# Designing a nanobody against a YjgF-like protein

The target is a YjgF-like protein from leotiomyceta, possibly a single domain of it.

Target sequence: MVYVSGSLGIDPSTGRFVEGTVADRTDQIFRNISAILQEAGSSLKNIVKVNIFLTDMSNFQIMNEAYAKNIPEGVKPVRTCVAVKELPFGSDVEIECIAALDAV

Starting nanobody, numbered sequentially rather than by an antibody scheme: QVQLVESGGGSVQAGGSLRLSCAASGNTSSILVIGWFRQAPGKEREGVAALDPKFRMAYYADSVKGRFTVSLDNAKNTVYLQMNSLKPEDTALYYCAAEVDRKGLLLLDESSYDYWGQGTQVTVSA

Modelled complex:
């Protein structure tokens, strides 16, 4: 199993959060998670659990649209989404996940 | 007002290690992020790492990821930069900096930081 700690919408090439809405930061988070999983011998299709933290639940629908676009077809991971008072570096979204390793 | 003092610089051979310290004083409860920066001769100052001390979460520039580690000692108001597997290209004047006014989502950008130390020299010989 691969345990991916909380990921933020930071573009690794610039060291900055991507501009735009929470959807844009969600897209970047999944690009970052995909890279981590691939290095560990897994991929987005193997995610089994996702925890999503927002600083404002009014962003849920915008985040959820980006989330759905990034999760592969098939059996979807179980998911929890909650609001928190604040997140690291002043981010508005953080996502962590657990993934199975690729079979053979 | 926040004051920052770096220490722990010196000379090492390639492959060696150094641990830098950034001691903070003054209104330290206002600090949102501590950043580490470096400036090599003839180059622009570049971000090395950022630490959110409340969450103890660190972000690293790609050039140092896996070799450098940031840690915090709350009791001493001191942030450390552990530098391992040092290379000649790590030679630079190293600064710590503090963000106290949130300036958005800038992280390793020096314009995000309000207070700066005077720097400590790190020299890595081949």
């Amino acid at each position: 199993m691969v345990y991916v700690s909380g990921s933020l919408g930071i573009d690794p090439s610039t060291g900055r959060f991507v501009e735009g809405t929470v959807a844009d930061r969600t897209d970047q988070i999944f690009r970052n998670i995909s890279a981590i999983l691939q290095e560990a011998g897994s991929s987005l299709k193997n995610i089994v659990k996702v925890n999503i933290f927002l600083t404002d639940m009014s962003n849920f629908q915008i985040m959820n649209e980006a989330y759905a676009k990034n999760i592969p077809e098939g059996v979807k991971p179980v998911r929890t989404c909650v609001a928190v008072k604040e997140l690291p570096f002043g981010s508005d979204v953080e996502i962590e996940c657990i993934a199975a390793l690729d079979a053979v | 007002q926040v004051q920052l003092v770096e220490s722990g610089g010196g000379s090492v051979q390639a492959g060696g290690s150094l641990r830098l310290s950034c001691a903070a004083s003054g209104n330290t409860s206002s600090i949102l992020v501590i950043g580490w920066f470096r400036q090599a001769p003839g180059k622009e100052r570049e971000g090395v790492a950022a630490l959110d001390p409340k969450f103890r979460m660190a972000y690293y520039a790609d050039s140092v990821k896996g070799r450098f580690t940031v840690s915090l000692d709350n009791a001493k108001n001191t942030v450390y930069l552990q530098m391992n597997s040092l290379k000649p290209e790590d030679t630079a004047l190293y600064y710590c900096a503090a963000e106290v006014d949130r300036k958005g989502l800038l992280l390793l950008d020096e314009s995000s930081y309000d207070y700066w130390g005077q720097g400590t020299q790190v020299t890595v010989s081949a």

Every structure and binding effect described here is computed, not measured.

## Round 1

In the starting binder, Val33 rests on target Phe89, Leu105 on Phe17 and Arg25, and Leu107 on Ile10 and Phe89, while Arg56 has no lasting contact. Is V33T+R56E+L105G+L107I predicted to be better, worse or equivalent?

Equivalent, so the starting design remains the current lead. Thr33 still meets Phe89. Gly105 gives up side-chain packing but forms a backbone hydrogen bond with target Phe17, and Ile107 adds packing on Phe17 and a backbone bond with Gly15. Gains and losses may cancel.

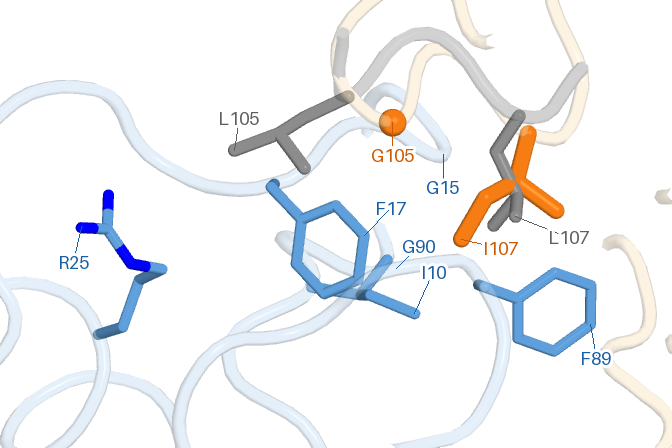
L107I and L105G near target Ile10, Gly15, Phe17, Arg25 and Phe89, with old side chains gray, new ones orange and target residues blue. In every panel, a dashed line is a polar contact in that particular model; the description keeps to bonds found in a majority of the models.

## Round 2

Binder Met57, in CDR2, lies against target Pro88 and Phe89, while Ser112 in CDR3 makes no steady contact. Would you expect M57Y+S112G to make a better or a worse binder?

A better one, by prediction, and it becomes the current lead. Tyr57 keeps methionine's contacts, reaches target Leu8 and hydrogen-bonds to the backbone of Gly6. A ring tipped with a hydroxyl plausibly suits this greasy patch with an available backbone partner. Gly112 stays off the target, though its contribution cannot be separated out.

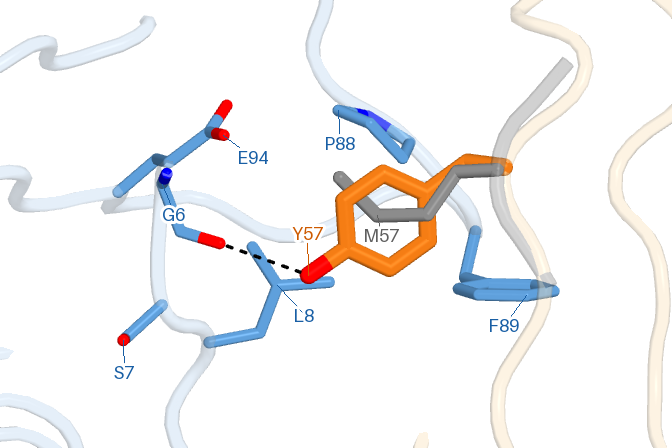
M57Y among target Gly6, Leu8, Pro88 and Phe89.

## Round 3

Leu106, in the binder's CDR3, now leans on target Arg16. Does L106D compromise predicted binding?

Yes, it does, and the replacement is dropped. Asp106 forms a salt bridge with Arg16, but binder Asp109 stops packing on that arginine and Leu108 loses its backbone bond with target Gly15. An exposed charge pair may be worth less than the nonpolar packing and loop arrangement it displaces.

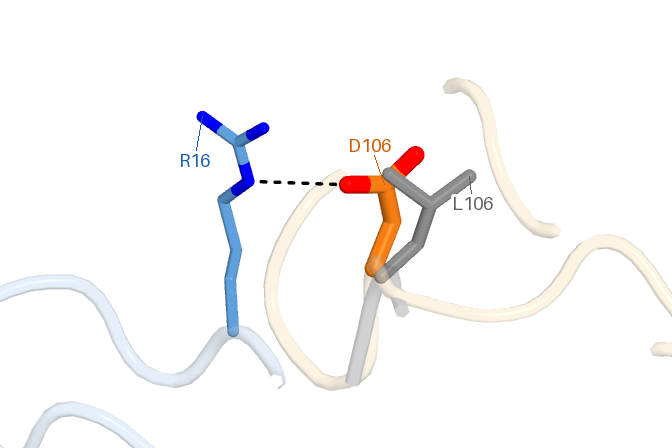
L106D beside target Arg16.

## Round 4

Binder Tyr59 touches target Ile10 and Phe89, and Arg102 packs on Phe89 and bonds to its backbone. Leu107 meets Ile10, Phe17 and Phe89, while Leu108 pairs backbones with Gly15. Is the binder expected to bind better with Y59A+R102N+L107Y+L108V?

No, worse, so the current lead stands. Ala59 loses Ile10, Asn102 falls out of contact, Tyr107 leaves Phe17 and Phe89, and Val108 trades Gly15 for Arg16. Binder Leu105 also lets go of Phe17. The CDR3 loop seems to be unseated, but no single replacement can be blamed.

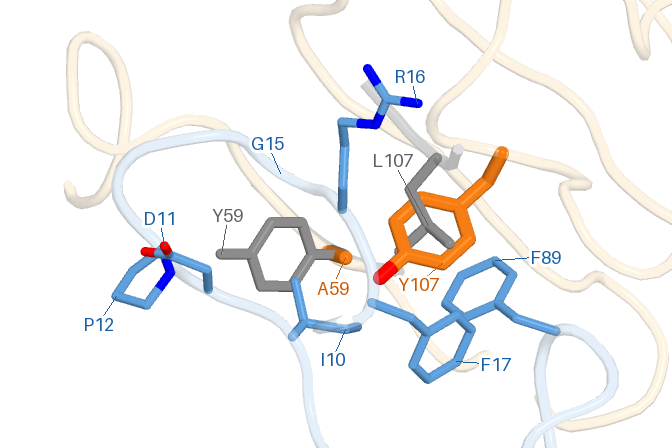
L107Y and Y59A near target Ile10, Gly15, Phe17 and Phe89.

## Round 5

Binder Lys54 forms a salt bridge with target Glu86, and Tyr57 spans Gly6, Leu8, Pro88 and Phe89. Is K54H+Y57Q a predicted gain, a loss or neutral?

A large loss, and it is discarded. The variant finds no reliable binding position, so its contacts cannot be read. Histidine is shorter than lysine and mostly uncharged, and glutamine lacks tyrosine's ring, so either could weaken the hold of CDR2.

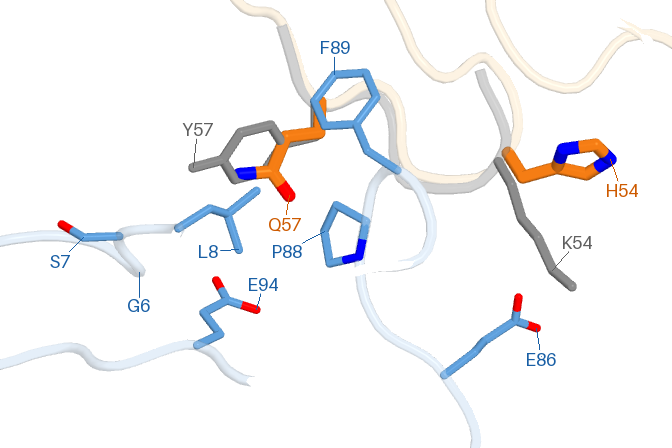
Y57Q and K54H overlaid on the earlier design's pose, near target Gly6, Leu8, Glu86, Pro88 and Phe89.

## Round 6

Binder Val33 and Tyr57 both touch target Phe89, and Pro53 has no regular partner. Leu105 packs on Phe17 and Glu19 and pairs backbones with Phe17. How does V33T+P53V+Y57M+L105A stack up against the current lead on modelled binding?

Far behind it, with no trustworthy pose, so nothing carries forward. Met57 was compatible with a bound pose in the starting design, so it is unlikely to be the whole explanation. Losing Pro53 might also loosen CDR2.

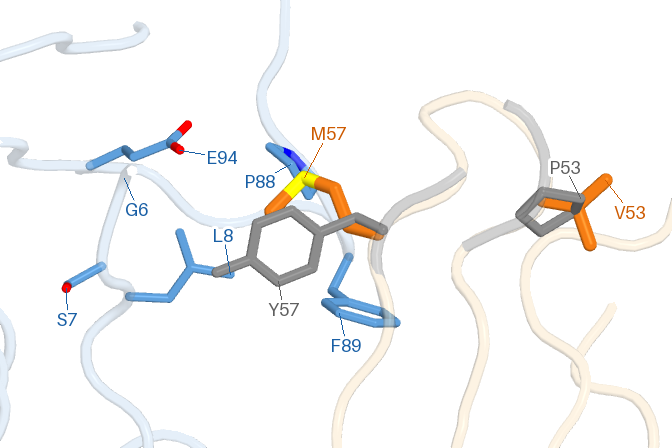
Y57M and P53V overlaid on the earlier design's pose, near target Gly6, Leu8, Pro88 and Phe89.

## Round 7

Binder Leu105 still lies against target Phe17 and Glu19, with a backbone bond to Phe17. Is L105G alone predicted to be better, worse or equivalent?

Far better, and it becomes the current lead. Gly105 keeps only the backbone bond, and binder Tyr59 and Arg102 lose their contacts with target Phe89, so the contacts do not explain the gain. Glycine may let the loop meet Phe17 with less strain. The same replacement came with no net gain in round 1, among different companions.

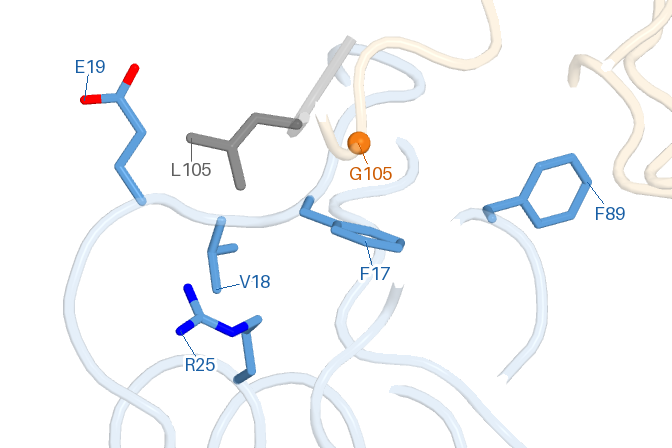
L105G beside target Phe17, Glu19 and Arg25.

## Round 8

Binder Val33 touches target Phe89, Gly104 has no stable contact, Leu106 rests on Arg16, and Leu107 meets Ile10, Phe17 and Phe89. Would you expect V33T+G104T+L106F+L107I to make a better or a worse binder?

A better one in the prediction, and all four replacements enter the current lead. Thr33 and Phe106 keep their predecessors' partners, while Thr104 gains Phe17 and Ile107 adds Arg16. Binder Tyr59 and Arg102 reconnect with Phe89. Fuller packing around Gly105 is a likely reason, though the credit belongs to the group.

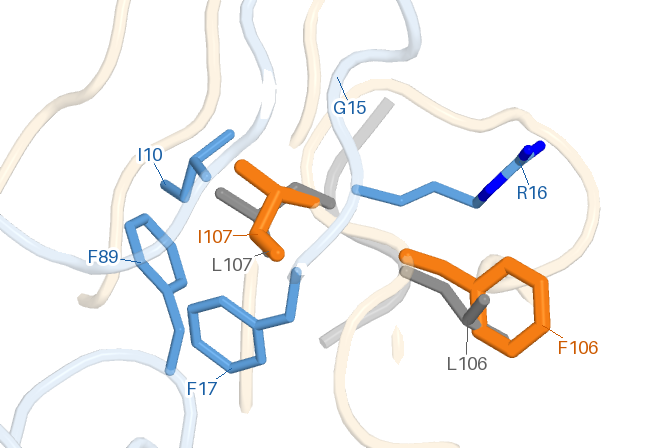
L107I and L106F near target Ile10, Arg16, Phe17 and Phe89.

## Round 9

Binder Tyr59 covers target Ile10 and Phe89, and Gly105 pairs backbones with Phe17. Does Y59H+G105A compromise predicted binding?

Yes, severely, and the current lead is kept. His59 retains both partners, but Ala105 loses the backbone bond and only grazes Arg16 and Phe17. That points toward position 105, although the smaller, more polar histidine may cost something too.

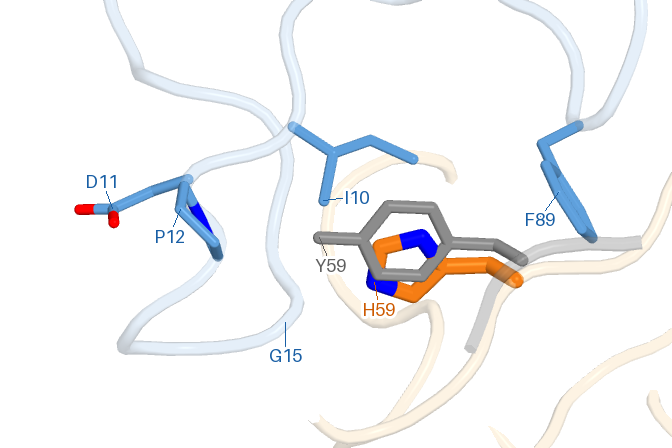
Y59H near target Ile10, Gly15 and Phe89.

## Round 10

Binder Ile107 nestles among target Ile10, Arg16, Phe17 and Phe89. Is the binder expected to bind better with I107Q?

No, much worse, so isoleucine stays. Gln107 loses Arg16 but keeps the other neighbors and adds a hydrogen bond to the backbone of Phe17. That bond probably cannot repay the cost of taking a polar amide out of water and into a largely hydrophobic pocket.

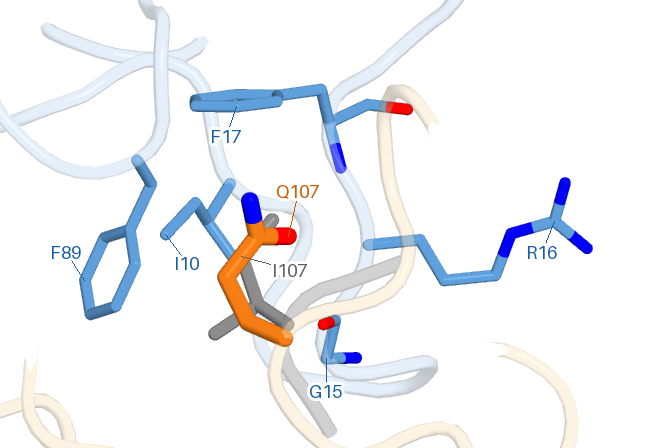
I107Q among target Ile10, Arg16, Phe17 and Phe89.

## Round 11

Binder Phe106 packs against target Arg16. Is F106L a predicted gain, a loss or neutral?

Neutral, and the current lead keeps phenylalanine. Leu106 packs on the same arginine, while binder Ile107 gains a backbone bond with target Gly15 and Arg102 loses its bond to Phe89. Either nonpolar side chain seems to serve, which suggests that the ring was not the source of the gain in round 8.

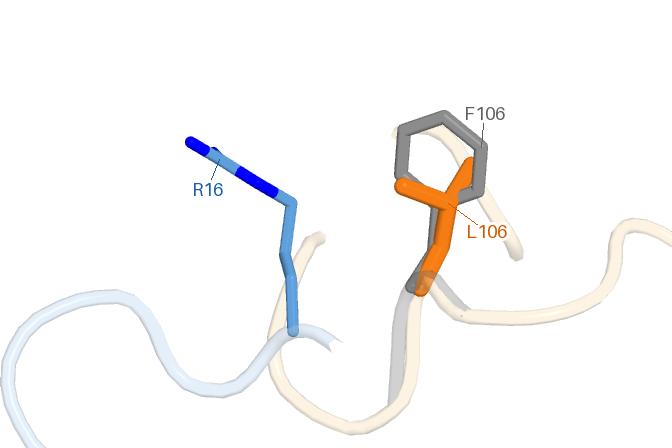
F106L beside target Arg16.

## Round 12

Binder Gly105 holds target Phe17 through its backbone alone. How does G105I stack up against the current lead on modelled binding?

Behind it, so glycine stays. Ile105 preserves the backbone bond and adds packing on target Arg16 and Glu19. As with leucine here, extra contact does not mean a better prediction, perhaps because a side chain restricts the shape the loop can take.

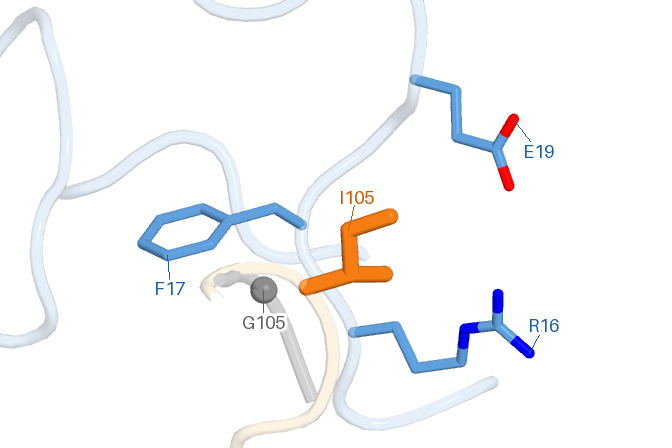
G105I beside target Arg16, Phe17 and Glu19.

## Round 13

Binder Phe55 lies along target Glu86, Leu87 and Pro88, and Tyr57 reaches Gly6, Leu8, Pro88 and Phe89. Thr104 and Gly105 both engage Phe17. Is F55S+Y57H+T104S+G105A predicted to be better, worse or equivalent?

Far worse, with no dependable placement on the target, and it is set aside. The variant shrinks CDR2's aromatic surface and removes CDR3's favored glycine, so both loops may suffer.

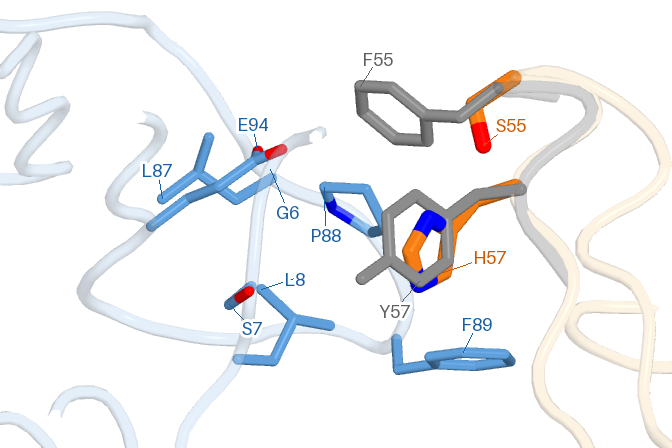
Y57H and F55S overlaid on the earlier design's pose, near target Leu8, Leu87, Pro88 and Phe89.

## Round 14

Binder Leu108 packs on target Gly15 and pairs backbones with it. Would you expect L108R to make a better or a worse binder?

A worse one, by prediction, so leucine remains. Arg108 keeps those contacts and adds a hydrogen bond to the backbone of target Pro12, while binder Arg102 loses its bond to Phe89. The contacts offer no clear explanation, though a positive charge close to target Arg16 may be unwelcome.

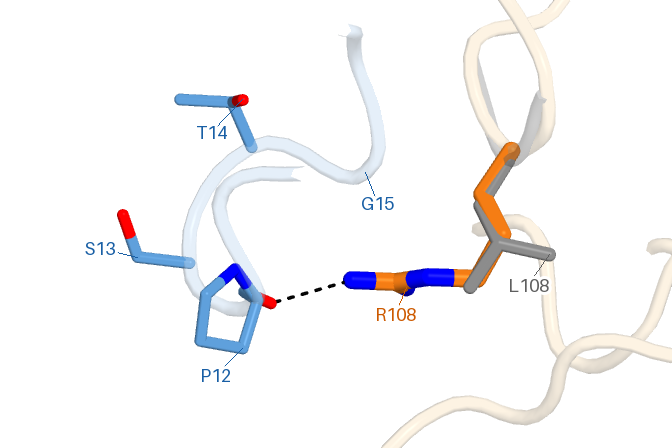
L108R near target Pro12, Ser13, Thr14 and Gly15.

## Round 15

Binder Asp52 packs on target Phe89 and bonds to its backbone, while Leu108 holds Gly15. Does D52E+L108I compromise predicted binding?

Yes, heavily, and neither replacement is kept. Glu52 turns up against target Arg16 and the backbone of Phe17, Ile108 loses steady contact, and binder Lys54 stops packing on Glu86. Such different partners suggest that the whole binder has shifted. Even modest changes in length or branching can apparently upset this fit, though either could be responsible.

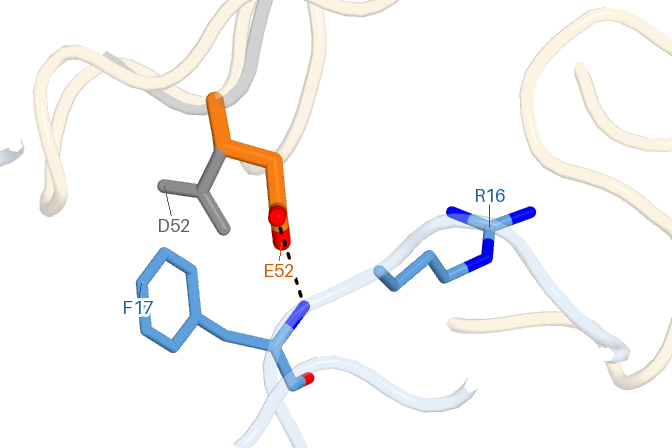
D52E beside target Arg16 and Phe17, with the old binder overlaid on the new pose.

## Round 16

Binder Tyr57 and Tyr59 both touch target Phe89, the first also reaching Gly6, Leu8 and Pro88, and the second Ile10. Is the binder expected to bind better with Y57T+Y59G?

No, far worse, and the current lead is unchanged. No credible bound arrangement emerges. Removing both rings probably strips away much of the surface that covers the target's hydrophobic patch.

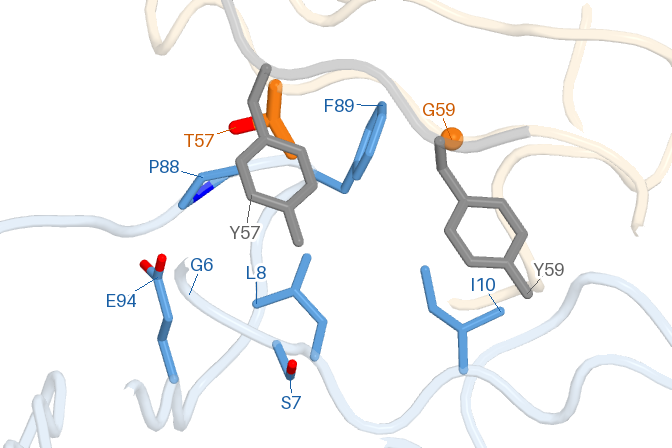
Y57T and Y59G overlaid on the earlier design's pose, near target Leu8, Ile10, Pro88 and Phe89.

## What the predictions favor

The best design is the one from round 8, carrying V33T+M57Y+G104T+L105G+L106F+L107I+S112G. It is predicted to bind far better than the start, through a confidently modelled interface.

Final sequence: QVQLVESGGGSVQAGGSLRLSCAASGNTSSILTIGWFRQAPGKEREGVAALDPKFRYAYYADSVKGRFTVSLDNAKNTVYLQMNSLKPEDTALYYCAAEVDRKTGFILDESGYDYWGQGTQVTVSA

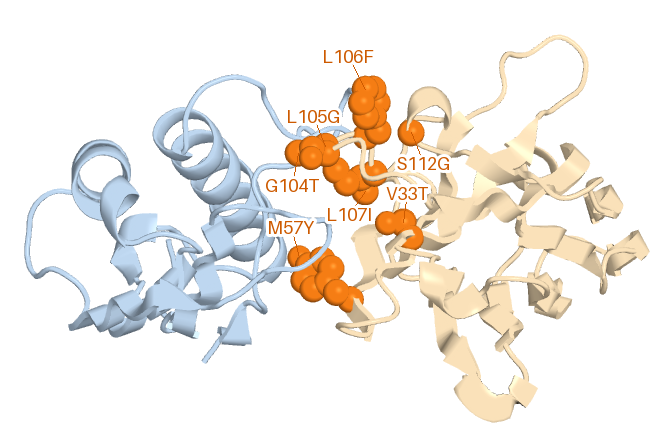
The whole final complex, with the target pale blue, the binder pale orange and side chains that differ from the start as orange spheres.

The interface centers on target Phe89, which binder Thr33, Ala50, Asp52, Tyr57, Tyr59 and Ile107 surround, with Asp52 and Arg102 bonding to its backbone. The predictions favor aromatic rings at binder positions 55, 57 and 59 over the stretch from Leu87 to Phe89 and nearby Leu8 and Ile10, with Tyr57 also bonding to Gly6. These rings were only changed alongside other residues, so their individual worth is uncertain. At the edges, binder Lys54 pairs with target Glu86, and Asp109 with Arg16.

Along the target's loop from Gly15 to Phe17, the predictions favor backbone pairing and nonpolar packing. That means glycine at binder position 105, a hydrophobic side chain such as isoleucine at 107, phenylalanine or leucine at 106, and leucine at 108, with Thr104 resting on Phe17. They disfavor bulk at 105, a polar amide at 107, an acid at 106 and arginine at 108, even when those replacements add packing, a hydrogen bond or a salt bridge.